User: A glutamate at the end of a helix, flanked by exposed leucine and tyrosine side chains, marks this site on a DUF982 domain-containing protein from Hyphomicrobiales.

The target is: MMDNKPFETPVVVELGHVGKYRQIRSAQEAAECLMTVWPLNRGPRHRDALDTCLKVLEGYRSTADARRALIEAARESEVLVPDDRLSDDRLH

The starting nanobody is: EVQVVESGGGLVQPGGSLRLSCAASGFSISDKNAYLGWYRQAPGNQHERVAIIFSSGLTYYPDSVKGRFTISRDNAKNTGYLQMNSLKSEDTAVYYCAAIDFGRRSRRYWGQGTQVTVSS

Structure prediction before any mutation:
Amino acid sequence: MMDNKPFETPVVVELGHVGKYRQIRSAQEAAECLMTVWPLNRGPRHRDALDTCLKVLEGYRSTADARRALIEAARESEVLVPDDRLSDDRLH
Amino acid sequence: EVQVVESGGGLVQPGGSLRLSCAASGFSISDKNAYLGWYRQAPGNQHERVAIIFSSGLTYYPDSVKGRFTISRDNAKNTGYLQMNSLKSEDTAVYYCAAIDFGRRSRRYWGQGTQVTVSS
């Protein structure tokens, strides 16, 4: 395993201002994002994603589980960026 | 070898306060691939996460203790702390400090635990 529990593919979310994308590359980065900058439009998927990310850091769950849970939290909060927008140079 | 040792448990009345300490050795509590956490276990229950502090200083608390418990650290002493205020009988448990190394092999290092008893 790589340090800081990296995802195989980053999850891209649109947080804060419209058009401002963030790549979330690891379970640690996901946990920090869920705790600090996540939108007020959140619910049970946010709680599940945070719990799953912490369990990954604790060694009980896989990074794939955390990535999946993070995607669901991002859908719930309407911040998930679809794959076809990942070539947009706003990510650069 | 990584070790963590808890201290500061005891008997306290409801509404009282305790401060727990977690002395770490064999790893740095400021390591970016690690963090300290406090967990508790009452008889017949599984571990409950009650506080985490990441190397960045970011903290997490579940709703059951938010506003009453504060995790902190002193990097120079390689020691973490849990300040517990407004204690309730429900807070009675064995409290464990854990060092979580989420690097390549994902290691958890638990202390032996310190008993906290809130008598009503």
């Amino acid at each position: 395993m790589m340090d800081n529990k990296p995802f195989e593919t980053p999850v891209v979310v649109e947080l804060g201002h419209v058009g401002k994308y963030r790549q979330i590359r690891s379970a640690q980065e996901a946990a920090e994002c869920l705790m600090t900058v996540w939108p007020l439009n959140r619910g049970p998927r946010h709680r599940d994603a945070l719990d799953t990310c912490l369990k990954v850091l604790e060694g009980y769950r896989s990074t794939a589980d955390a990535r999946r849970a993070l995607i669901e939290a991002a859908r719930e909060s309407e911040v998930l960026v679809p794959d076809d927008r990942l070539s947009d140079d706003r990510l650069h | 070898e990584v070790q963590v040792v808890e201290s500061g448990g005891g008997l306290v009345q409801p509404g009282g306060s305790l401060r727990l300490s977690c002395a770490a050795s064999g790893f740095s509590i400021s390591d970016k691939n690690a963090y300290l956490g406090w967990y508790r276990q009452a008889p017949g229950n599984q571990h409950e996460r009650v506080a985490i502090i990441f190397s960045s200083g970011l903290t997490y608390y579940p709703d059951s203790v938010k506003g009453r418990f504060t995790i902190s650290r002193d990097n120079a002493k390689n020691t973490g702390y849990l300040q517990m205020n407004s204690l309730k009988s429900e807070d009675t448990a064995v409290y464990y400090c854990a060092a979580i190394d989420f690097g390549r092999r994902s290691r958890r290092y638990w202390g032996q635990g310190t008993q906290v008893t809130v008598s009503s």

How do they meet?

Model: Structures and binding effects alike are computed here, not measured. That glutamate, target Glu58, meets binder Tyr39, Arg49, Ile100 and Arg108, while target Met35, Leu50, Leu54 and Leu57 offer a nonpolar surface. Numbering is sequential along each chain, without an antibody scheme. Each step modifies the incumbent, the best design so far.

User: With Phe54Tyr/Ser56Lys/Ser106Arg, is binding tightened or loosened?

Model: Greatly loosened, by the look of the prediction. Binder Phe54 originally rests against target Met35 and Leu57, binder Ser106 hydrogen-bonds to target Lys5, and binder Ser56 has no steady partner. The variant has no reliable placement, so the cause is unresolved.

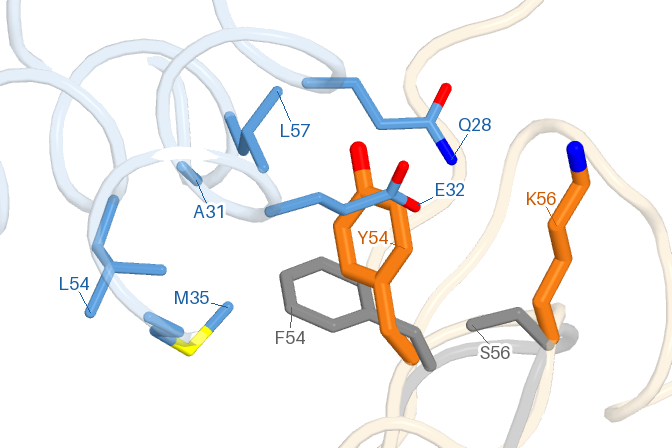
Phe54Tyr/Ser56Lys is overlaid on the earlier pose near target Met35 and Leu57, with old side chains gray, new ones orange and target residues blue. Dashes in these pictures mark polar contacts in a single prediction; the text counts only contacts that most of the models share.

User: Rate Tyr35Arg/Tyr60Phe/Phe102Tyr as positive, negative or null for affinity.

Model: Strongly negative, the prediction suggests. In the incumbent, binder Tyr35 and Phe102 touch target Leu57, and binder Tyr60 covers target Leu50 and Leu54. Adding charge beside leucine may be costly, but no dependable complex emerges to show it.

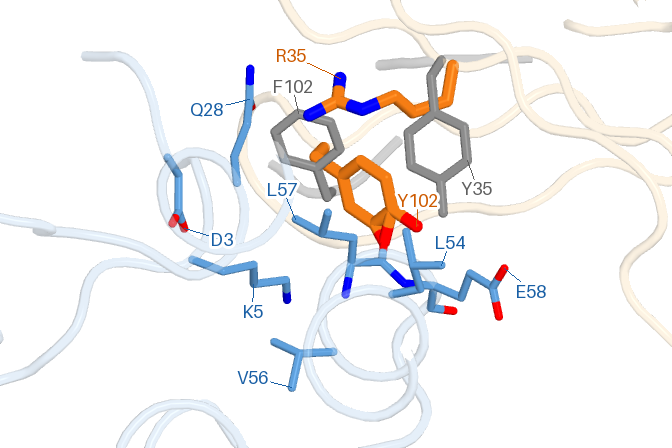
Phe102Tyr and Tyr35Arg appear with target Gln28, Leu57 and Glu58.

User: Is Phe54Val/Leu58Tyr/Phe102Ile likely to gain or lose affinity?

Model: It is predicted to lose a great deal. Both binder phenylalanines touching target Leu57 shrink, while binder Leu58, against target Glu32, Met35 and Thr36, grows. That may spoil the fit, though the new arrangement is uncertain.

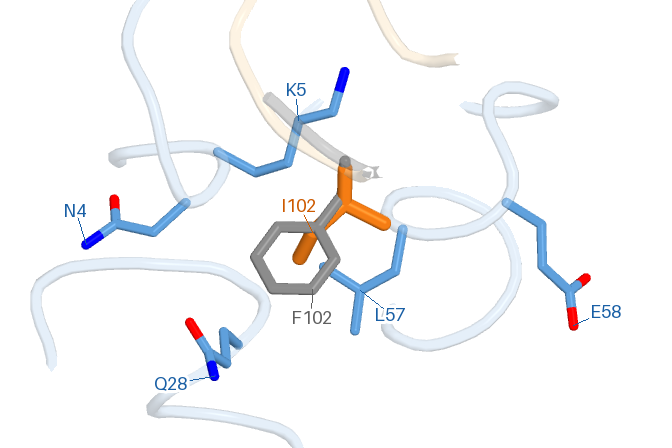
Phe102Ile is overlaid on the earlier pose beside target Asn4, Gln28 and Leu57.

User: Is Phe54Ile alone likely to strengthen binding?

Model: No, predicted binding weakens sharply, and the binder cannot be placed with confidence. Isoleucine is also nonpolar, so target Met35 and Leu57 probably need the ring's reach and flat shape.

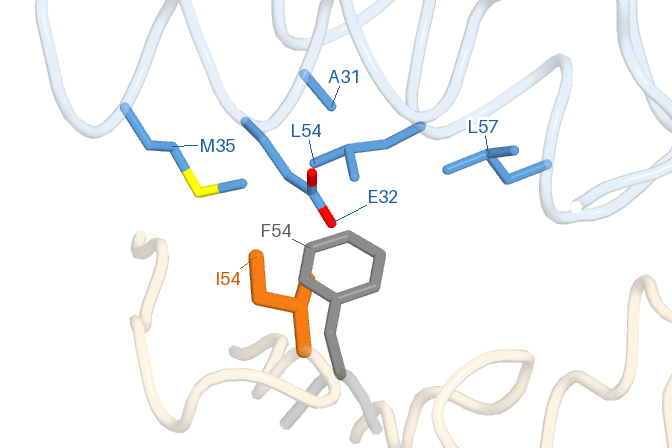
Phe54Ile is shown with target Met35 and Leu57.

User: Assume Tyr35Trp/Tyr60Leu/Ile100Lys is introduced. Is binding predicted to drop?

Model: Yes, it is predicted to drop steeply. Binder Trp35 and Leu60 still reach the target's leucines, but Lys100 loses isoleucine's contact with target Glu58, despite its complementary charge. The binder shifts, and its Arg49 loses a salt bridge to target Asp51. Any of the mutations could be responsible.

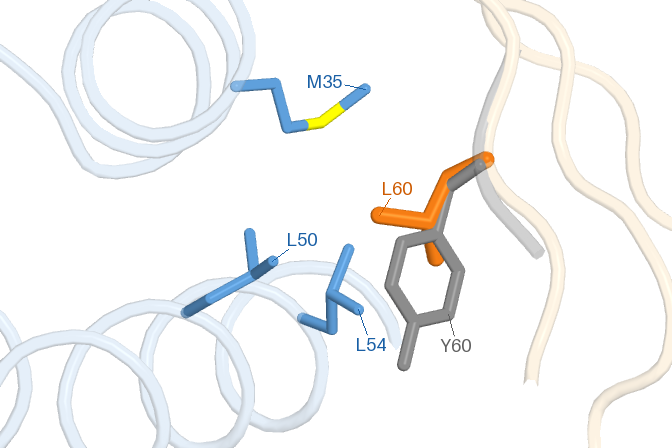
Tyr60Leu appears with target Met35, Leu50 and Leu54.

User: Does Arg108Tyr tighten or loosen binding?

Model: It loosens modelled binding greatly. Binder Arg108 hydrogen-bonds to target Tyr60 and the backbone of target Glu58. Tyrosine still touches that glutamate but makes neither bond, and binder Phe54 and Ile100 lose some packing. Arginine's long, hydrogen-donating side chain seems to secure this edge.

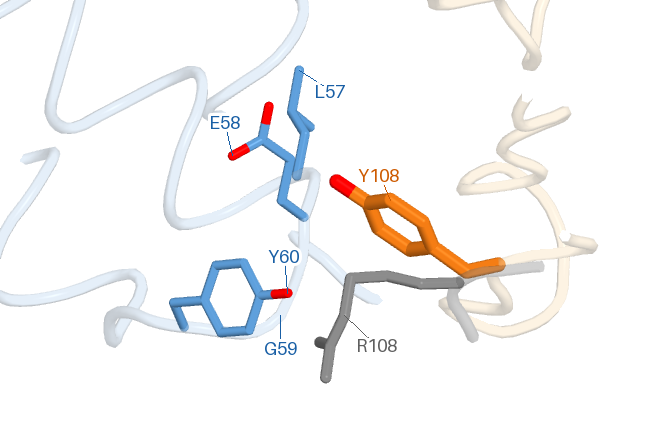
Arg108Tyr is shown beside target Glu58 and Tyr60.

User: How does Asn33Asp/Phe102Arg/Arg104Gly rate for affinity?

Model: Negative, according to the prediction. Binder Arg102 hydrogen-bonds to target Asn4 but gives up phenylalanine's packing against target Gln28 and Leu57, possibly a poor trade. Binder positions 33 and 104 have little contact before or after. Hydrogen bonds to target Lys5 and the Glu58 backbone also go, though one to target Glu32 appears.

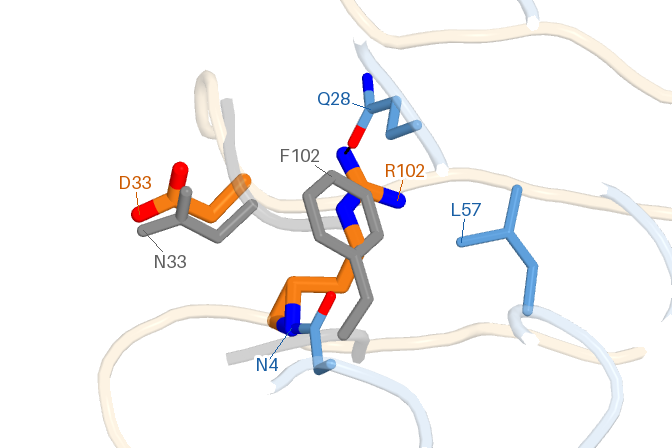
Phe102Arg and Asn33Asp appear near target Asn4, Gln28 and Leu57, with the old binder overlaid on the new pose.

User: Assess whether Tyr35Asn gains or loses affinity.

Model: It is expected to gain, and becomes the incumbent. Binder position 35, in CDR1, trades packing against target Leu57 for a hydrogen bond to target Gln28. The binder shifts, and its Ser55 and Ser56 bond to target Gln28 and Glu32 respectively. These polar links apparently outweigh contacts lost at target Lys5 and Glu58.

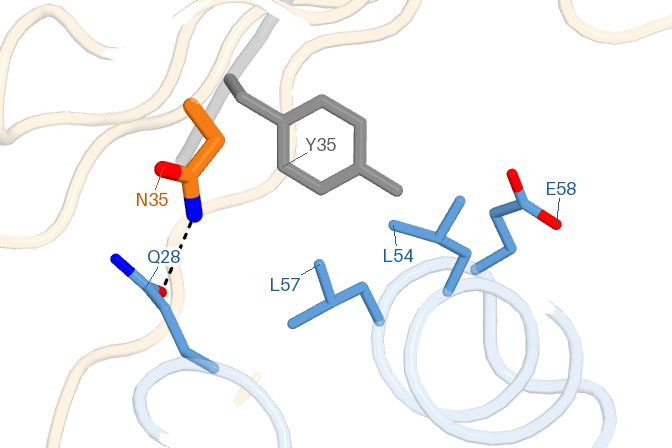
Tyr35Asn is shown with target Gln28 and Leu57.

User: Is Gly103Ser likely to strengthen binding?

Model: No, it probably weakens it, as modelled. This CDR3 position only grazes the target either way. Binder Arg108, however, exchanges hydrogen bonds to the backbone of target Val56 and Leu57 for one to target Tyr60, so the effect may be indirect.

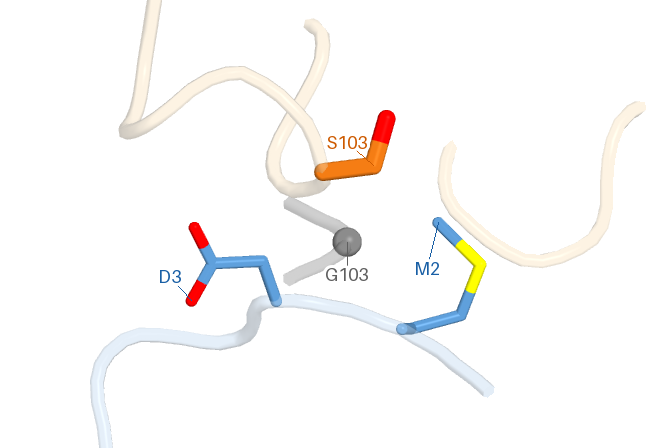
Gly103Ser appears beside target Met2 and Asp3.

User: Assume Gly103Pro instead. Does binding drop?

Model: No, it is predicted to stay about level, and the incumbent keeps glycine. Proline makes no lasting contact, and the pose moves. Binder Arg108 loses the same backbone bonds as with serine, so their loss alone cannot explain serine's result.

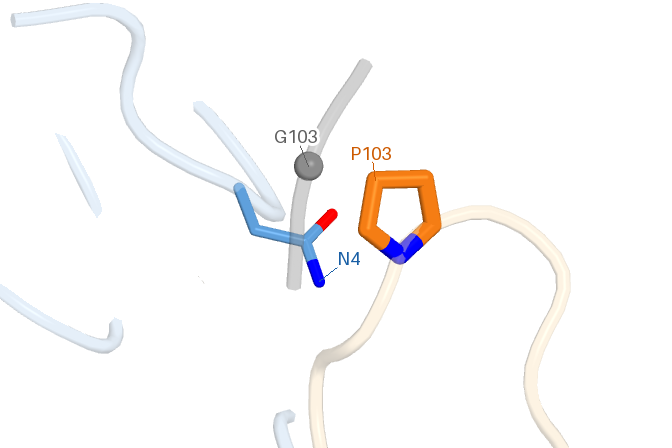
Gly103Pro is shown near target Asn4, with the old binder overlaid on the new pose.

User: With Tyr60Asp, is binding tightened or loosened?

Model: Much loosened, judging by the prediction, with no trustworthy pose. The incumbent's Tyr60 covers target Met35, Leu50 and Leu54. In this setting, a short, charged side chain presumably replaces that nonpolar cover poorly.

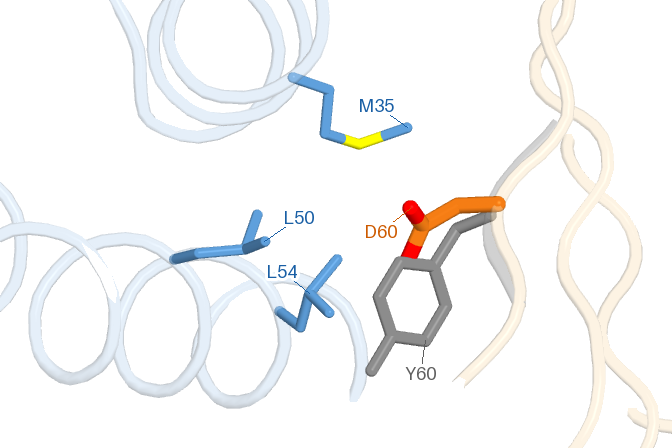
Tyr60Asp is overlaid on the earlier pose near target Met35, Leu50 and Leu54.

User: Rate Phe54Pro/Ser56Phe/Arg105Lys for affinity.

Model: Strongly negative, as computed. Binder Phe54 now nestles among target Gln28, Ala31, Glu32, Met35 and Leu57, binder Ser56 bonds to target Glu32, and binder Arg105 is peripheral. Removing the ring and hydroxyl plausibly hurts, but the variant's geometry is unresolved.

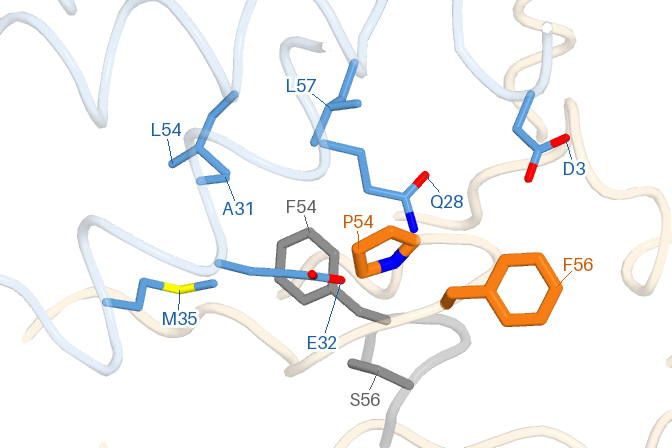
Phe54Pro/Ser56Phe appears with target Gln28, Glu32 and Met35.

User: Would Phe54Tyr/Tyr60Arg/Arg108His gain or lose affinity?

Model: It is expected to lose heavily. Two binder rings on the nonpolar patch become more polar, and histidine probably cannot match arginine's reach to the backbone of target Val56 and Leu57. With no credible pose, these remain inferences.

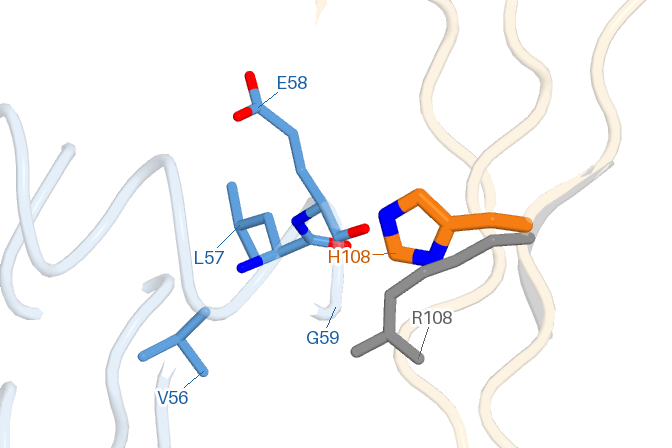
Arg108His is overlaid on the earlier pose beside target Val56, Leu57 and Glu58.

User: Is Asn35Tyr/Leu58Gly/Ser106Val likely to strengthen binding?

Model: No, the prediction is weaker binding. The pose shifts, and binder position 106 moves from target Asn4 to Leu57, Glu58 and Gly59. Binder Tyr35 returns to target Leu57 without asparagine's bond to target Gln28, while glycine gives up leucine's packing on target Glu32, Met35 and Thr36. The losses seem to dominate.

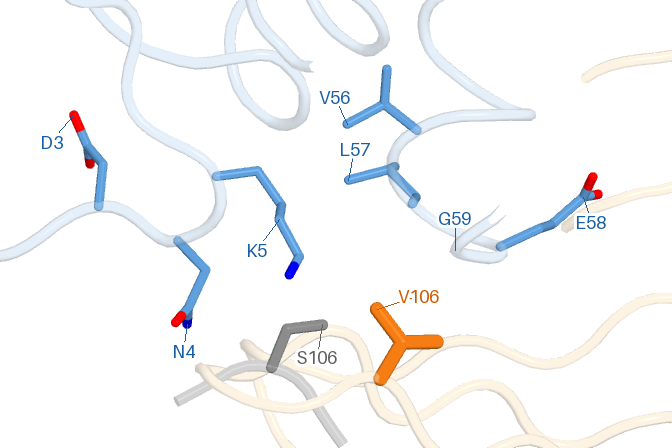
Ser106Val is shown with target Asn4, Leu57, Glu58 and Gly59.

User: Suppose Leu58Pro is introduced. Is binding predicted to drop?

Model: Yes, a drop is predicted. Proline keeps contact with target Thr36 but not Glu32 or Met35, and binder Arg108 rearranges its hydrogen bonds. Leucine's length probably lets it span this stretch of helix.

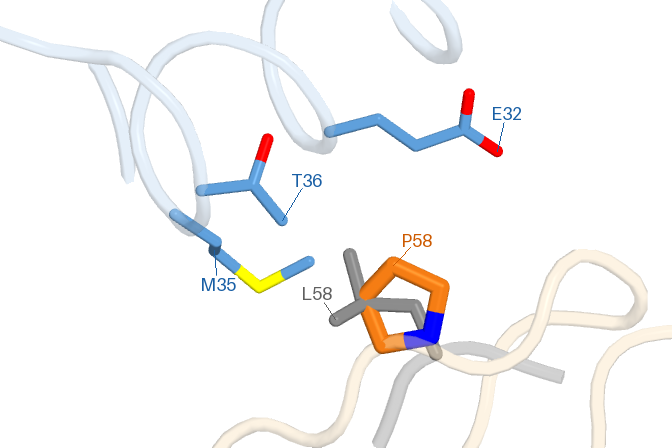
Leu58Pro appears beside target Glu32, Met35 and Thr36.

User: Does Ile52Val/Leu58Val/Arg104Asn tighten or loosen binding?

Model: It loosens it, going by the prediction. Binder Val58 holds target Met35 and Thr36 but misses Glu32, again suggesting that reach matters. Binder positions 52 and 104 also lose their faint contacts and may share the blame.

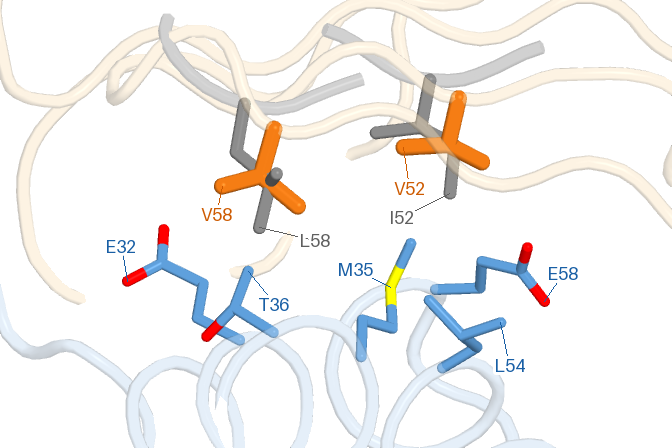
Leu58Val and Ile52Val are shown with target Glu32, Met35, Thr36 and Leu54.

User: Is Ile52Met/Phe102Leu/Arg104Ser positive, negative or null for affinity?

Model: Positive, by prediction, and all three mutations enter the incumbent. Binder Met52 lies against target Glu58, which isoleucine only brushes. Binder Leu102 keeps phenylalanine's partners, and Ser104 drops a marginal contact. Binder Ile100 regains target Glu58, while binder Ser55 loses its hydrogen bond. Closer packing around the glutamate may explain the gain, but no mutation is isolated.

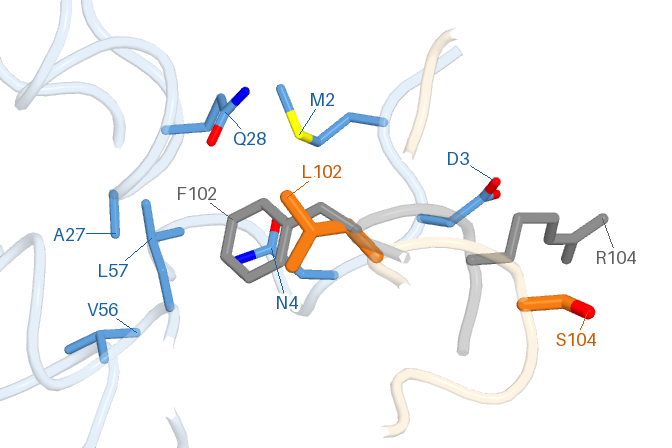
Phe102Leu/Arg104Ser appears near target Asn4, Gln28 and Leu57.

User: Assess whether Asn35Phe/Tyr60Asp/Leu102Phe gains or loses affinity.

Model: It is predicted to gain, and becomes the incumbent. Binder Phe35 trades the bond to target Gln28 for packing against target Leu57 and Glu58, while binder Phe102 keeps leucine's partners. In a shifted pose, binder Asp60 forms a salt bridge with target Arg47 and still touches target Leu50 and Leu54. The binder's Lys32 backbone and Asn33 gain hydrogen bonds to target Gln28 and Asn4 respectively.

There are likely costs: target Asp51 loses its bridge to binder Arg49 and lies near binder Asp60, and binder Lys66 approaches target Arg47. Since Tyr60Asp alone fares badly on an earlier incumbent, its acceptance here probably depends on the surrounding mutations.

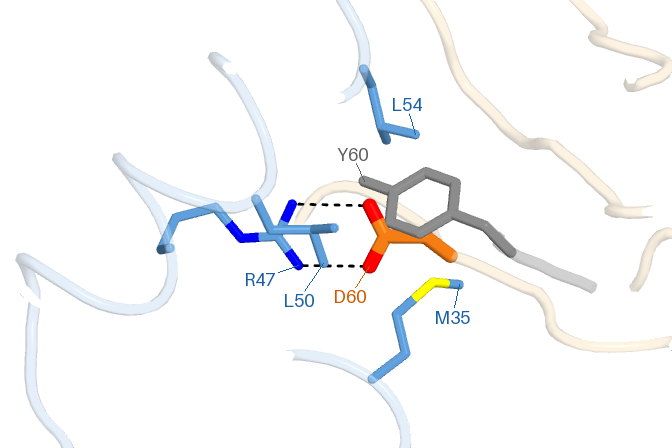
Tyr60Asp is shown with target Met35, Arg47, Leu50 and Leu54.

User: Which design is best overall?

Model: This incumbent, with a confidently modelled interface and far better predicted binding than the start. Its net mutations are Tyr35Phe/Ile52Met/Tyr60Asp/Arg104Ser.

Its sequence is: EVQVVESGGGLVQPGGSLRLSCAASGFSISDKNAFLGWYRQAPGNQHERVAMIFSSGLTDYPDSVKGRFTISRDNAKNTGYLQMNSLKSEDTAVYYCAAIDFGSRSRRYWGQGTQVTVSS

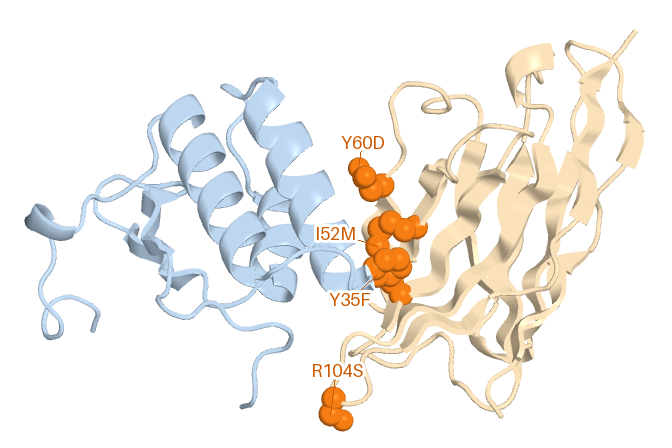
The whole complex shows the target in pale blue, the binder in pale orange and side chains differing from the start as orange spheres.

User: What does this target want from a binder?

Model: The predictions favor nonpolar cover for target Met35, Leu54 and Leu57, framed by polar contacts. On the binder, that means phenylalanine at 54, leucine at 58, phenylalanine or leucine at 102, and nonpolar side chains such as Met52 and Ile100. Target Glu58 takes a hydrogen bond from binder Tyr39 and a salt bridge from binder Arg49, neither varied here, while its backbone accepts a bond from binder Arg108.

Binder positions 35 and 60 appear best chosen together: asparagine with tyrosine or, in the best design, phenylalanine with an aspartate that reaches target Arg47. The predictions discourage replacing binder Phe54 or Arg108, shortening Leu58 or putting serine at 103. Less certainly, because the evidence comes from combined mutations, they disfavor positive charge at binder positions 35, 60, 100 and 102.